Student: The target is called secreted protein, with this sequence: MVRLRSALLALLTAAACVALPGSWASASPGDTATMCSSSLTPSGWVDVQWWNSWACGTTFNPNMKKIQQVSGMPIGSTVNACASTLPPAGWVQVNRFYSGACQYSAVPSHDPNTWTIKRVS

The starting antibody Fv is: VH: EVQLVESGGGLVQPGGSLRLSCAASGFTFGNPGIHWVRQAPGKGLEWVAYISGDGSRTSYADSVKGRFTISADTSKNTAYLQMNSLRAEDTAVYYCARYSFEPVRISGKFGTELKAYWGQGTLVTVSS VL: DIQMTQSPSSLSASVGDRVTITCRASQSIYNRLAWYQQKPGKAPKLLIYSASTLQSGVPSRFSGSRSGTDFTLTISSLQPEDFATYYCQQGYGPVWTFGQGTKVEIK

Folding the sequences together gives this model.
Amino acid sequence: MVRLRSALLALLTAAACVALPGSWASASPGDTATMCSSSLTPSGWVDVQWWNSWACGTTFNPNMKKIQQVSGMPIGSTVNACASTLPPAGWVQVNRFYSGACQYSAVPSHDPNTWTIKRVS
Amino acid sequence: EVQLVESGGGLVQPGGSLRLSCAASGFTFGNPGIHWVRQAPGKGLEWVAYISGDGSRTSYADSVKGRFTISADTSKNTAYLQMNSLRAEDTAVYYCARYSFEPVRISGKFGTELKAYWGQGTLVTVSS
Amino acid sequence: DIQMTQSPSSLSASVGDRVTITCRASQSIYNRLAWYQQKPGKAPKLLIYSASTLQSGVPSRFSGSRSGTDFTLTISSLQPEDFATYYCQQGYGPVWTFGQGTKVEIK
Repeated sequence: MVRLRSALLALLTAAACVALPGSWASASPGDTATMCSSSLTPSGWVDVQWWNSWACGTTFNPNMKKIQQVSGMPIGSTVNACASTLPPAGWVQVNRFYSGACQYSAVPSHDPNTWTIKRVS
Repeated sequence: EVQLVESGGGLVQPGGSLRLSCAASGFTFGNPGIHWVRQAPGKGLEWVAYISGDGSRTSYADSVKGRFTISADTSKNTAYLQMNSLRAEDTAVYYCARYSFEPVRISGKFGTELKAYWGQGTLVTVSS
Repeated sequence: DIQMTQSPSSLSASVGDRVTITCRASQSIYNRLAWYQQKPGKAPKLLIYSASTLQSGVPSRFSGSRSGTDFTLTISSLQPEDFATYYCQQGYGPVWTFGQGTKVEIK
């Protein structure tokens, strides 16, 4: 994360390339990103981790999520996705379990909150 | 383009009331929350209050608890700060601020980065 | 509330100087610290968040570091546009707290 910010500064000193507004559609399969939970996870992405961030509000509750682009991953790929998102078309849920990474509820629980999902088509 | 514009500042007597507005454009109010931060003339920054994007959570600085109320109208993309029982020490420029993580391209690579949006501020003067 | 003790309150420096500003948190806040620059009559500008991550468009002469509850903003070679007031801000938990500010003036 810090390295991306450093690479951005290097771009400002080299070519005319600068940080440009992005699009979720420009991500590659397997790319990850972070966003505040107040924003909807984009189509083709799944939630893979939740935590608290100061930038997403003044609370101790989980309010930030890591998302992963699963659209375009090879058939047979698997991802452990938080139950806060449903798998996209072509993916099936193959195992359900508890993970501390997926504590997206304000009320802590050890109930299953994570799916292994697998691309089948 | 994302913009925040504060309004509603002015001169008010001690014990009076005033309502500030923070109008947002370029994104829906229900996504990122809104902070109010104030700055007395010649002094430092002081955080005042926060409301979450869905309006369900609020927090306040101790100095304003019980006197100030933050609220939001998502249909108008506007947050409000209702200030009651005003005191001389409430004299300040009041800023609203909003933070979001947004997609960007860096060296042709996909990423996200934090964006911080602040308004221009509105002056509140509490004086006899 | 978490108190942020910022020092110095002011400093005088020349163009090209290395400038260091510190903030100490009254308890652990992990990396939940931001640095802001403010020029007269303007809103604060975010420079650094998560203790050490530079905001987009901030020159590489700015850097942030953390050692426990001690946080440092460094300007490696001061430029004319860097004369301003700087604030640290903690964002751990339900409230934000700013440091008192550091005014950087031309010598």

All structures and changes in binding here are predictions rather than measurements.

Numbering each chain sequentially, the first variant combines light-chain L54M and W96N. Leu54 has no steady target contact, while Trp96 rests against target Trp54 and Thr58. What happens to binding?

Tutor: Essentially no predicted effect, so the starting design remains our reference. Met54 makes no steady contact either, and Asn96 only grazes target Thr58. The large ring at light-chain position 96 seems dispensable here.

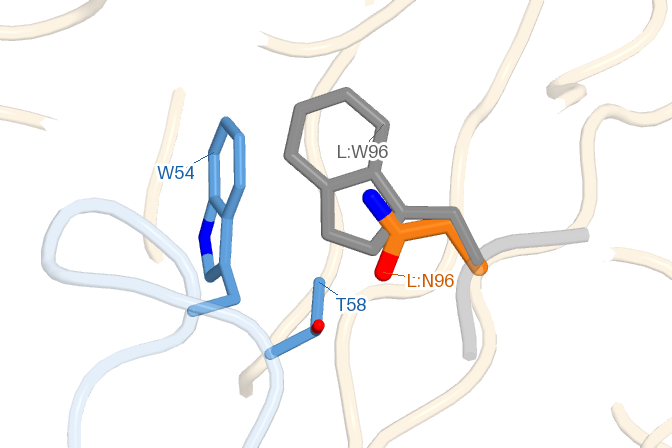
Light-chain W96N beside target Trp54 and Thr58, with the old side chain gray, the new one orange and target residues blue. Dashes in these pictures mark polar contacts in a single prediction; the text counts only contacts that most of the models share.

Student: Heavy-chain Tyr99 lies against target Trp54, and light-chain Tyr92 against target Phe60. Would Y99G with Y92S make binding worse or better?

Tutor: Far worse, in the prediction. No reliable bound arrangement emerges. Removing aromatic packing probably hurts, though the loss cannot be assigned to either substitution.

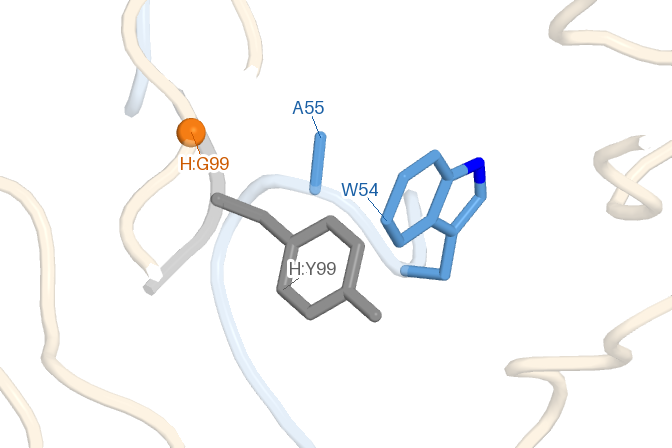
Heavy-chain Y99G beside target Trp54 and Ala55.

Student: Heavy-chain Pro103 touches target Gly22 and Trp24, sharing a backbone hydrogen bond with that glycine. How does P103S affect the bound state?

Tutor: The modelled complex is destabilised. Ser103 still touches target Trp24 and hydrogen-bonds to the Ser23 backbone, but loses Gly22. Despite gains elsewhere, a small polar side chain seems a poor replacement for nonpolar packing here.

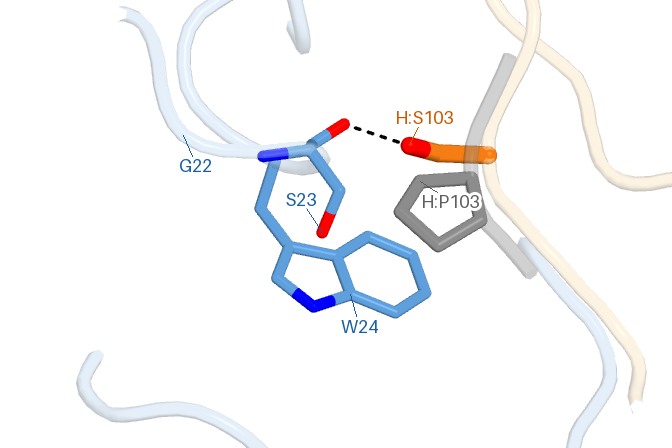
Heavy-chain P103S beside target Gly22, Ser23 and Trp24.

Student: What about heavy-chain P103I at that same proline, together with light-chain Y49W, where tyrosine contacts target Trp54?

Tutor: Predicted binding improves, and this becomes the reference. Ile103 keeps proline's contacts and adds target Ser23, while Trp49 covers target Trp54 and Ala55. Elsewhere, heavy-chain Asn31 gains hydrogen bonds to target Ser38 and Ser39. Both larger side chains may bury more nonpolar surface, and either could be responsible.

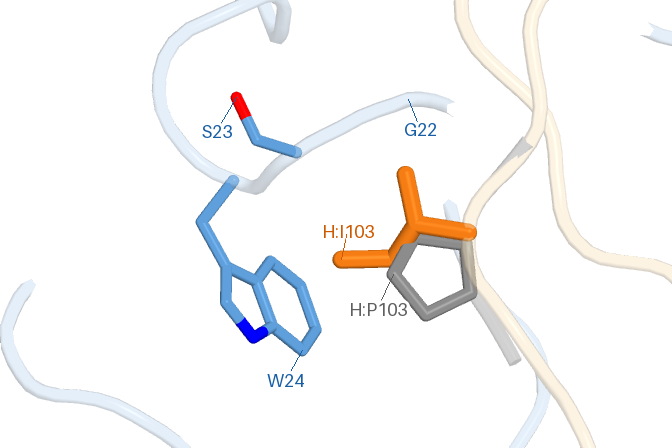
Heavy-chain P103I beside target Gly22, Ser23 and Trp24.

Student: Heavy-chain Thr112 touches target Ala33 and hydrogen-bonds to the Thr34 backbone. Would T112I help or hurt, paired with light-chain Y92R at the tyrosine against target Phe60?

Tutor: Expected binding is much worse, with no dependable placement on the target. Isoleucine lacks threonine's hydroxyl, and arginine replaces an aromatic ring with a flexible, charged group. Either might be costly.

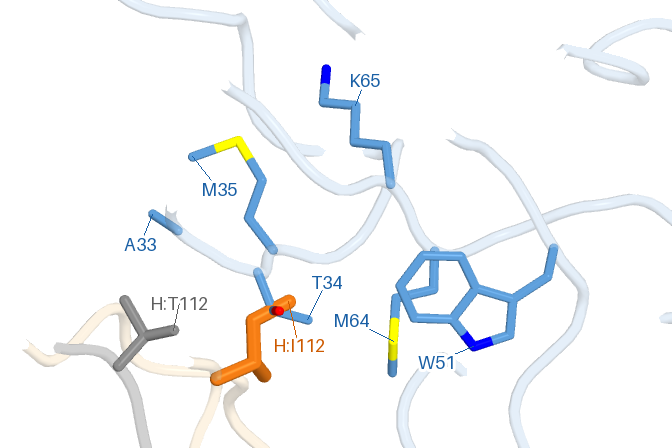
Heavy-chain T112I, overlaid on the reference pose, with target Ala33, Thr34 and Met35.

Student: Heavy-chain Tyr50 covers target Gly57 and Thr58, and heavy-chain Tyr99 meets target Trp54. How would you characterise the bound state with Y50R and Y99V?

Tutor: Strongly destabilised, by prediction, and too uncertain to describe new contacts. Neither arginine nor valine supplies tyrosine's broad ring, which may explain the loss.

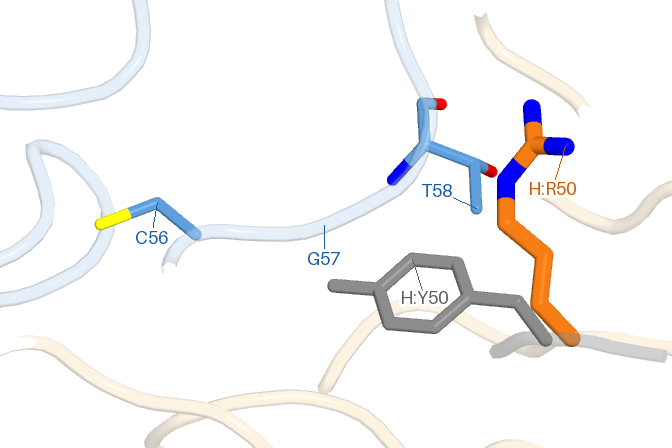
Heavy-chain Y50R, overlaid on the reference pose, with target Cys56, Gly57 and Thr58.

Student: Heavy-chain Y50D changes that same tyrosine, while heavy-chain L114A shortens a leucine touching target Ala55. And binding?

Tutor: The pair severely impairs predicted binding, leaving no convincing complex. Both substitutions remove packing surface, and aspartate may also pay a price for burying its charge.

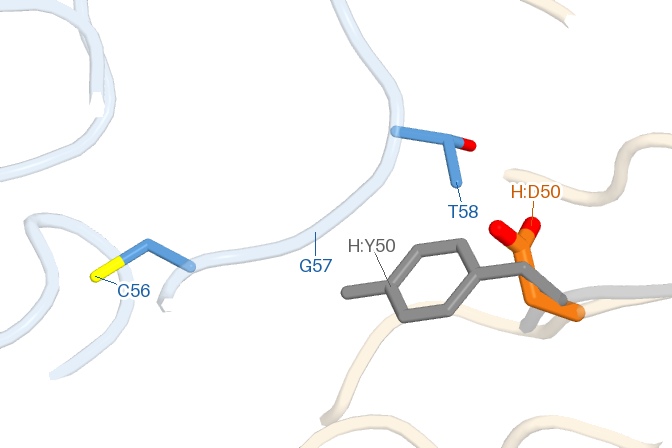
Heavy-chain Y50D, overlaid on the reference pose, with target Cys56, Gly57 and Thr58.

Student: Light-chain Pro94 touches target Phe60, and its backbone hydrogen-bonds to target Thr58. Is binding worse or better with P94M plus heavy-chain Y99F, at the ring against target Trp54?

Tutor: Better, as computed, and both enter the reference. Phe99 still meets target Trp54, suggesting the hydroxyl is unnecessary. Met94 keeps target Phe60 without the hydrogen bond, and light-chain Trp96 gains target Gly57. These contacts don't clearly explain the improvement or which substitution supplies it.

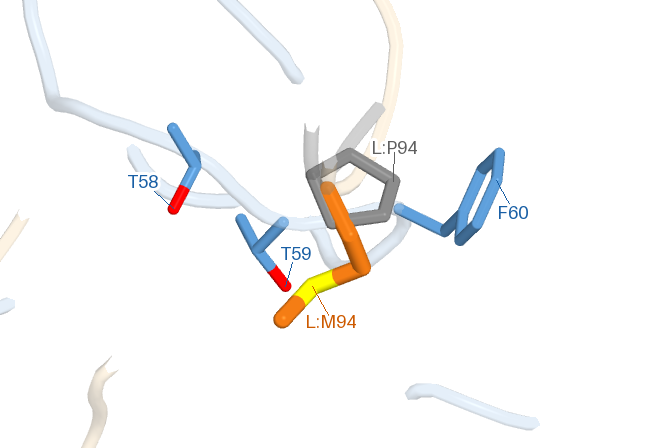
Light-chain P94M beside target Thr58, Thr59 and Phe60.

Student: Heavy-chain Ser59 hydrogen-bonds to target Thr58, and heavy-chain Phe99 now leans on target Trp54. What do S59G and F99T do to the bound state?

Tutor: They are predicted to destabilise it greatly, and its geometry is unresolved. Glycine removes a hydrogen-bonding side chain, and threonine probably cannot cover tryptophan as a ring does. Their effects aren't separable.

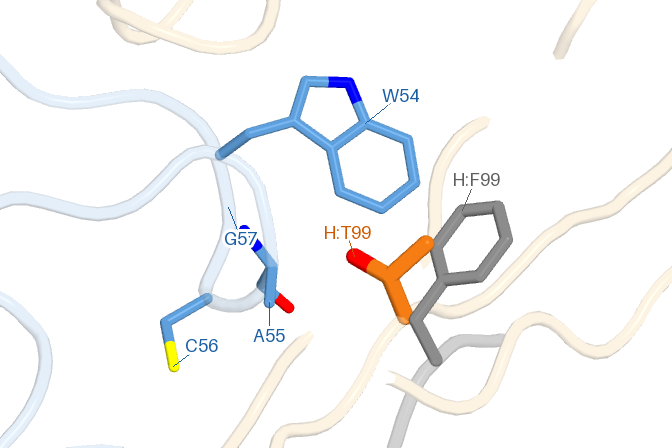
Heavy-chain F99T, overlaid on the reference pose, with target Trp54 through Gly57.

Student: Light-chain Ala34 also touches target Trp54. Briefly, A34S and binding?

Tutor: It sharply impairs modelled binding, and no trustworthy pose remains. Serine adds only a hydroxyl, so I infer a snug, nonpolar spot where that group lacks either room or a partner.

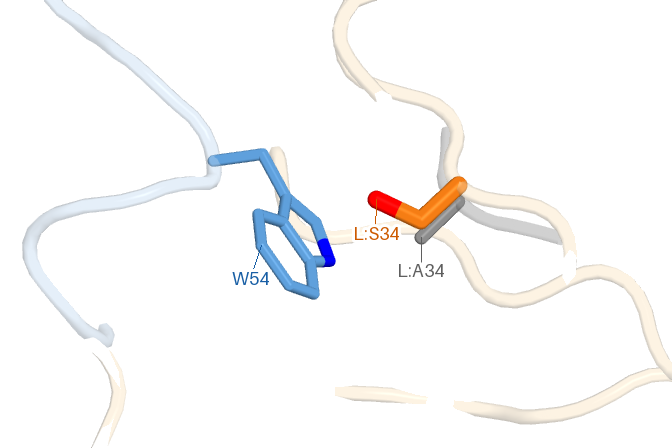
Light-chain A34S, overlaid on the reference pose, with target Trp54.

Student: Light-chain Arg32 lies against target Asn52, hydrogen-bonding to its backbone and side chain. Would R32Q bind worse or better?

Tutor: Better, the prediction says, making this the reference. Gln32 keeps those bonds, adds one to the target Trp54 backbone and touches Ser53. A shorter, neutral amide that both donates and accepts hydrogen bonds may fit this loop more closely. Elsewhere, light-chain Trp49 trades target Trp54 for Met64, while light-chain Ser56 and Gly57 reach target Ala19 and Cys17, respectively.

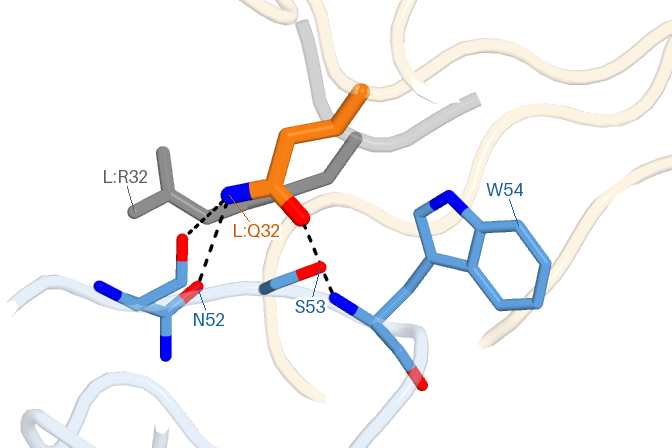
Light-chain R32Q beside target Asn52, Ser53 and Trp54.

Student: Returning to light-chain Ala34, against target Trp54, what is the impact of A34M on the complex?

Tutor: A large computed destabilisation. Met34 still touches that tryptophan, but light-chain Gln32 loses target Ser53 and its bond to the Asn52 side chain, and light-chain Trp49 loses target Ala55. The extra bulk probably disturbs its neighbours, so being nonpolar isn't enough.

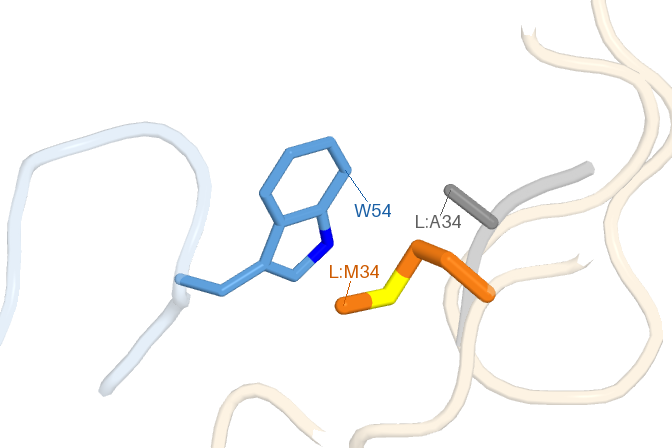
Light-chain A34M beside target Trp54.

Student: Heavy-chain Val104 touches target Ala19, and heavy-chain Leu114 touches target Ala55. How does binding respond to V104I with L114D?

Tutor: It is predicted to suffer badly, with no credible docking arrangement. Placing a charge against alanine's methyl group looks harsher than lengthening valine, but neither substitution appears alone.

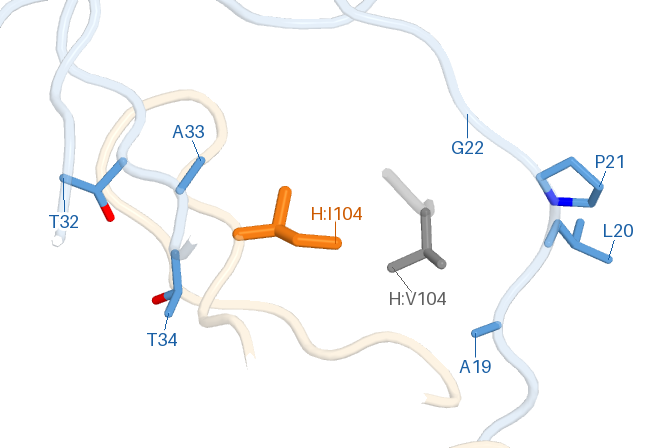
Heavy-chain V104I, overlaid on the reference pose, with target Ala19 through Gly22 and Thr32 through Thr34.

Student: Suppose heavy-chain Y50V replaces the ring on target Gly57 and Thr58, and heavy-chain F99L the ring on target Trp54. Worse or better?

Tutor: Predicted binding is far worse. Leu99 reaches target Trp54 and Ala55, but Val50 has no lasting contact, and heavy-chain Ser59 loses its bond to target Thr58. Valine seems too short, though leucine may also be an inadequate substitute for a ring.

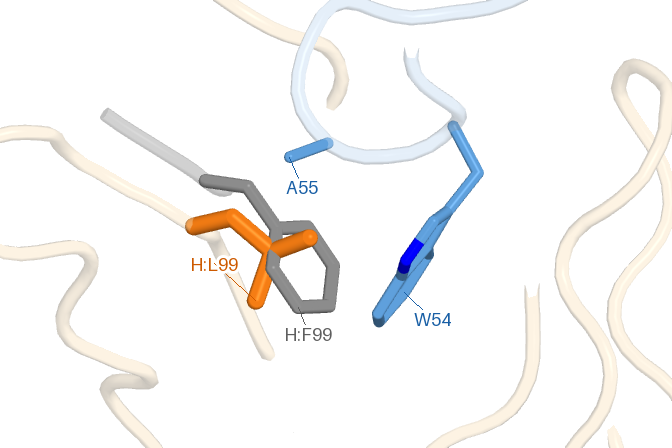
Heavy-chain F99L beside target Trp54 and Ala55.

Student: Heavy-chain Ile103 spans target Gly22 to Trp24, and light-chain Gln32 engages target Asn52 to Trp54. How does the bound state fare with I103P and Q32D?

Tutor: It is destabilised in the model. Pro103 keeps the same contacts, whereas Asp32 merely touches target Trp54, without glutamine's hydrogen bonds. Aspartate's charged side chain cannot donate such bonds, a plausible cause, although the proline may contribute.

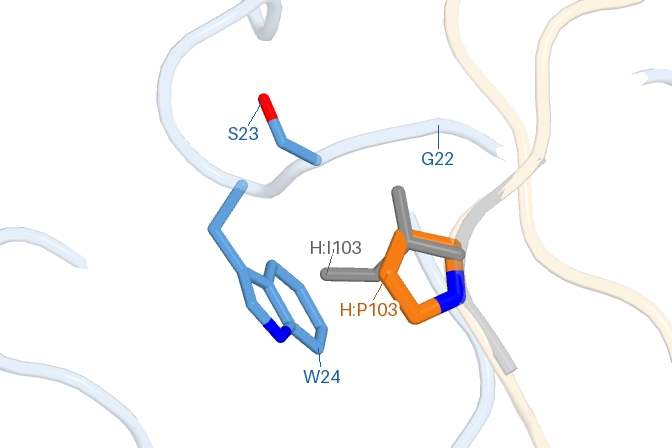
Heavy-chain I103P beside target Gly22, Ser23 and Trp24.

Student: Heavy-chain Arg105 touches target Gly22 and hydrogen-bonds to Ser26 and, backbone to backbone, Leu20. Heavy-chain Phe110 nestles among target Trp24, Ser26, Ala27, Asp31, Ala33 and Trp45. What do R105H and F110I do to binding?

Tutor: They impair predicted binding. His105 loses those bonds and only brushes the target. Ile110 retains much of the packing and forms a backbone hydrogen bond to target Asp31, but loses Ala33. Contacts with target Ala19 also disappear. Both replacements may lack the necessary reach.

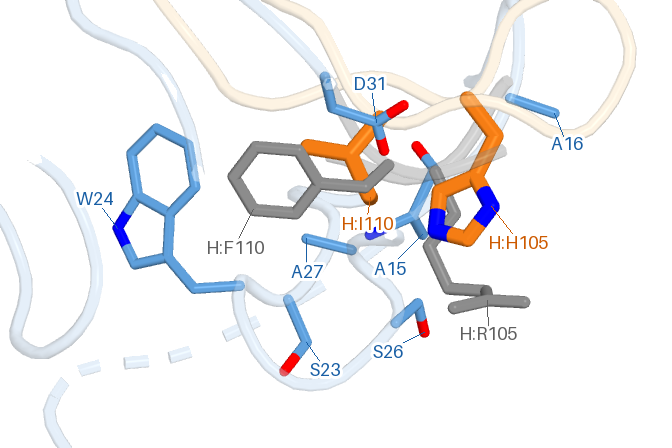
Heavy-chain F110I and R105H beside target Ser23, Trp24, Ser26, Ala27 and Asp31.

Student: Heavy-chain Thr112 still touches target Ala33 and bonds to the Thr34 backbone. Would T112L alone bind worse or better?

Tutor: Far worse, by prediction, with no well-defined complex. Like isoleucine earlier, leucine removes the hydroxyl and adds bulk, suggesting this site suits a small hydrogen-bonding residue.

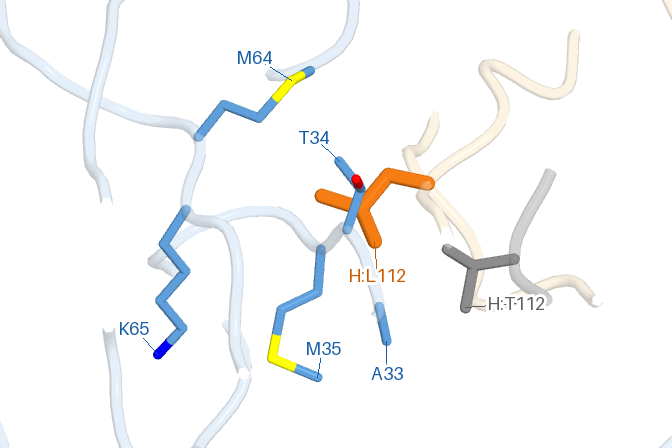
Heavy-chain T112L, overlaid on the reference pose, with target Ala33, Thr34 and Met35.

Student: Which design is best overall?

Tutor: The one carrying heavy-chain Y99F and P103I with light-chain R32Q, Y49W and P94M. Its predicted binding is far better than the starting design's, and its interface is confidently modelled. Its sequence is: VH: EVQLVESGGGLVQPGGSLRLSCAASGFTFGNPGIHWVRQAPGKGLEWVAYISGDGSRTSYADSVKGRFTISADTSKNTAYLQMNSLRAEDTAVYYCARFSFEIVRISGKFGTELKAYWGQGTLVTVSS VL: DIQMTQSPSSLSASVGDRVTITCRASQSIYNQLAWYQQKPGKAPKLLIWSASTLQSGVPSRFSGSRSGTDFTLTISSLQPEDFATYYCQQGYGMVWTFGQGTKVEIK

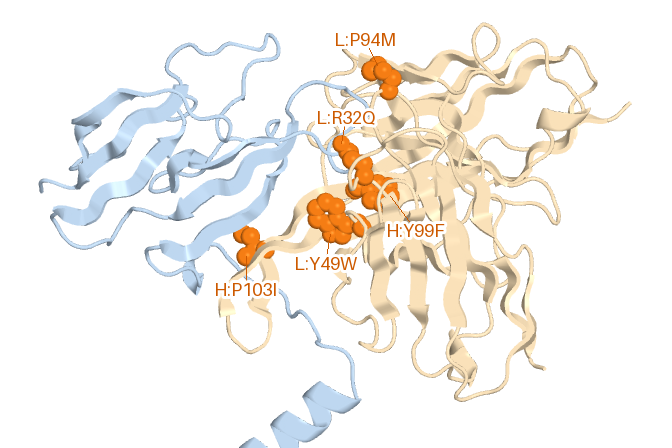
The final complex, with the target pale blue, the binder pale orange and side chains differing from the start as orange spheres.

Student: So what does this target want from a binder?

Tutor: Around target Asn52 to Trp54, the predictions favor a neutral amide at light-chain 32 and a tiny nonpolar side chain at light-chain 34. They favor nonpolar packing from heavy-chain 103 along target Gly22 to Trp24, and threonine at heavy-chain 112 for the target Thr34 backbone. Single substitutions support these preferences.

Paired substitutions more tentatively favor aromatic rings at heavy-chain 50, 99 and 110, facing target Thr58, Trp54 and Trp24, respectively, and at light-chain 92, facing target Phe60. They also support heavy-chain Ser59, Arg105 and Leu114, and light-chain Trp49 and Met94.

The predictions argue against replacing those rings with small or charged groups, putting aspartate at light-chain 32 or heavy-chain 114, adding bulk or polarity at light-chain 34, and trading heavy-chain Thr112 for a larger hydrophobic residue.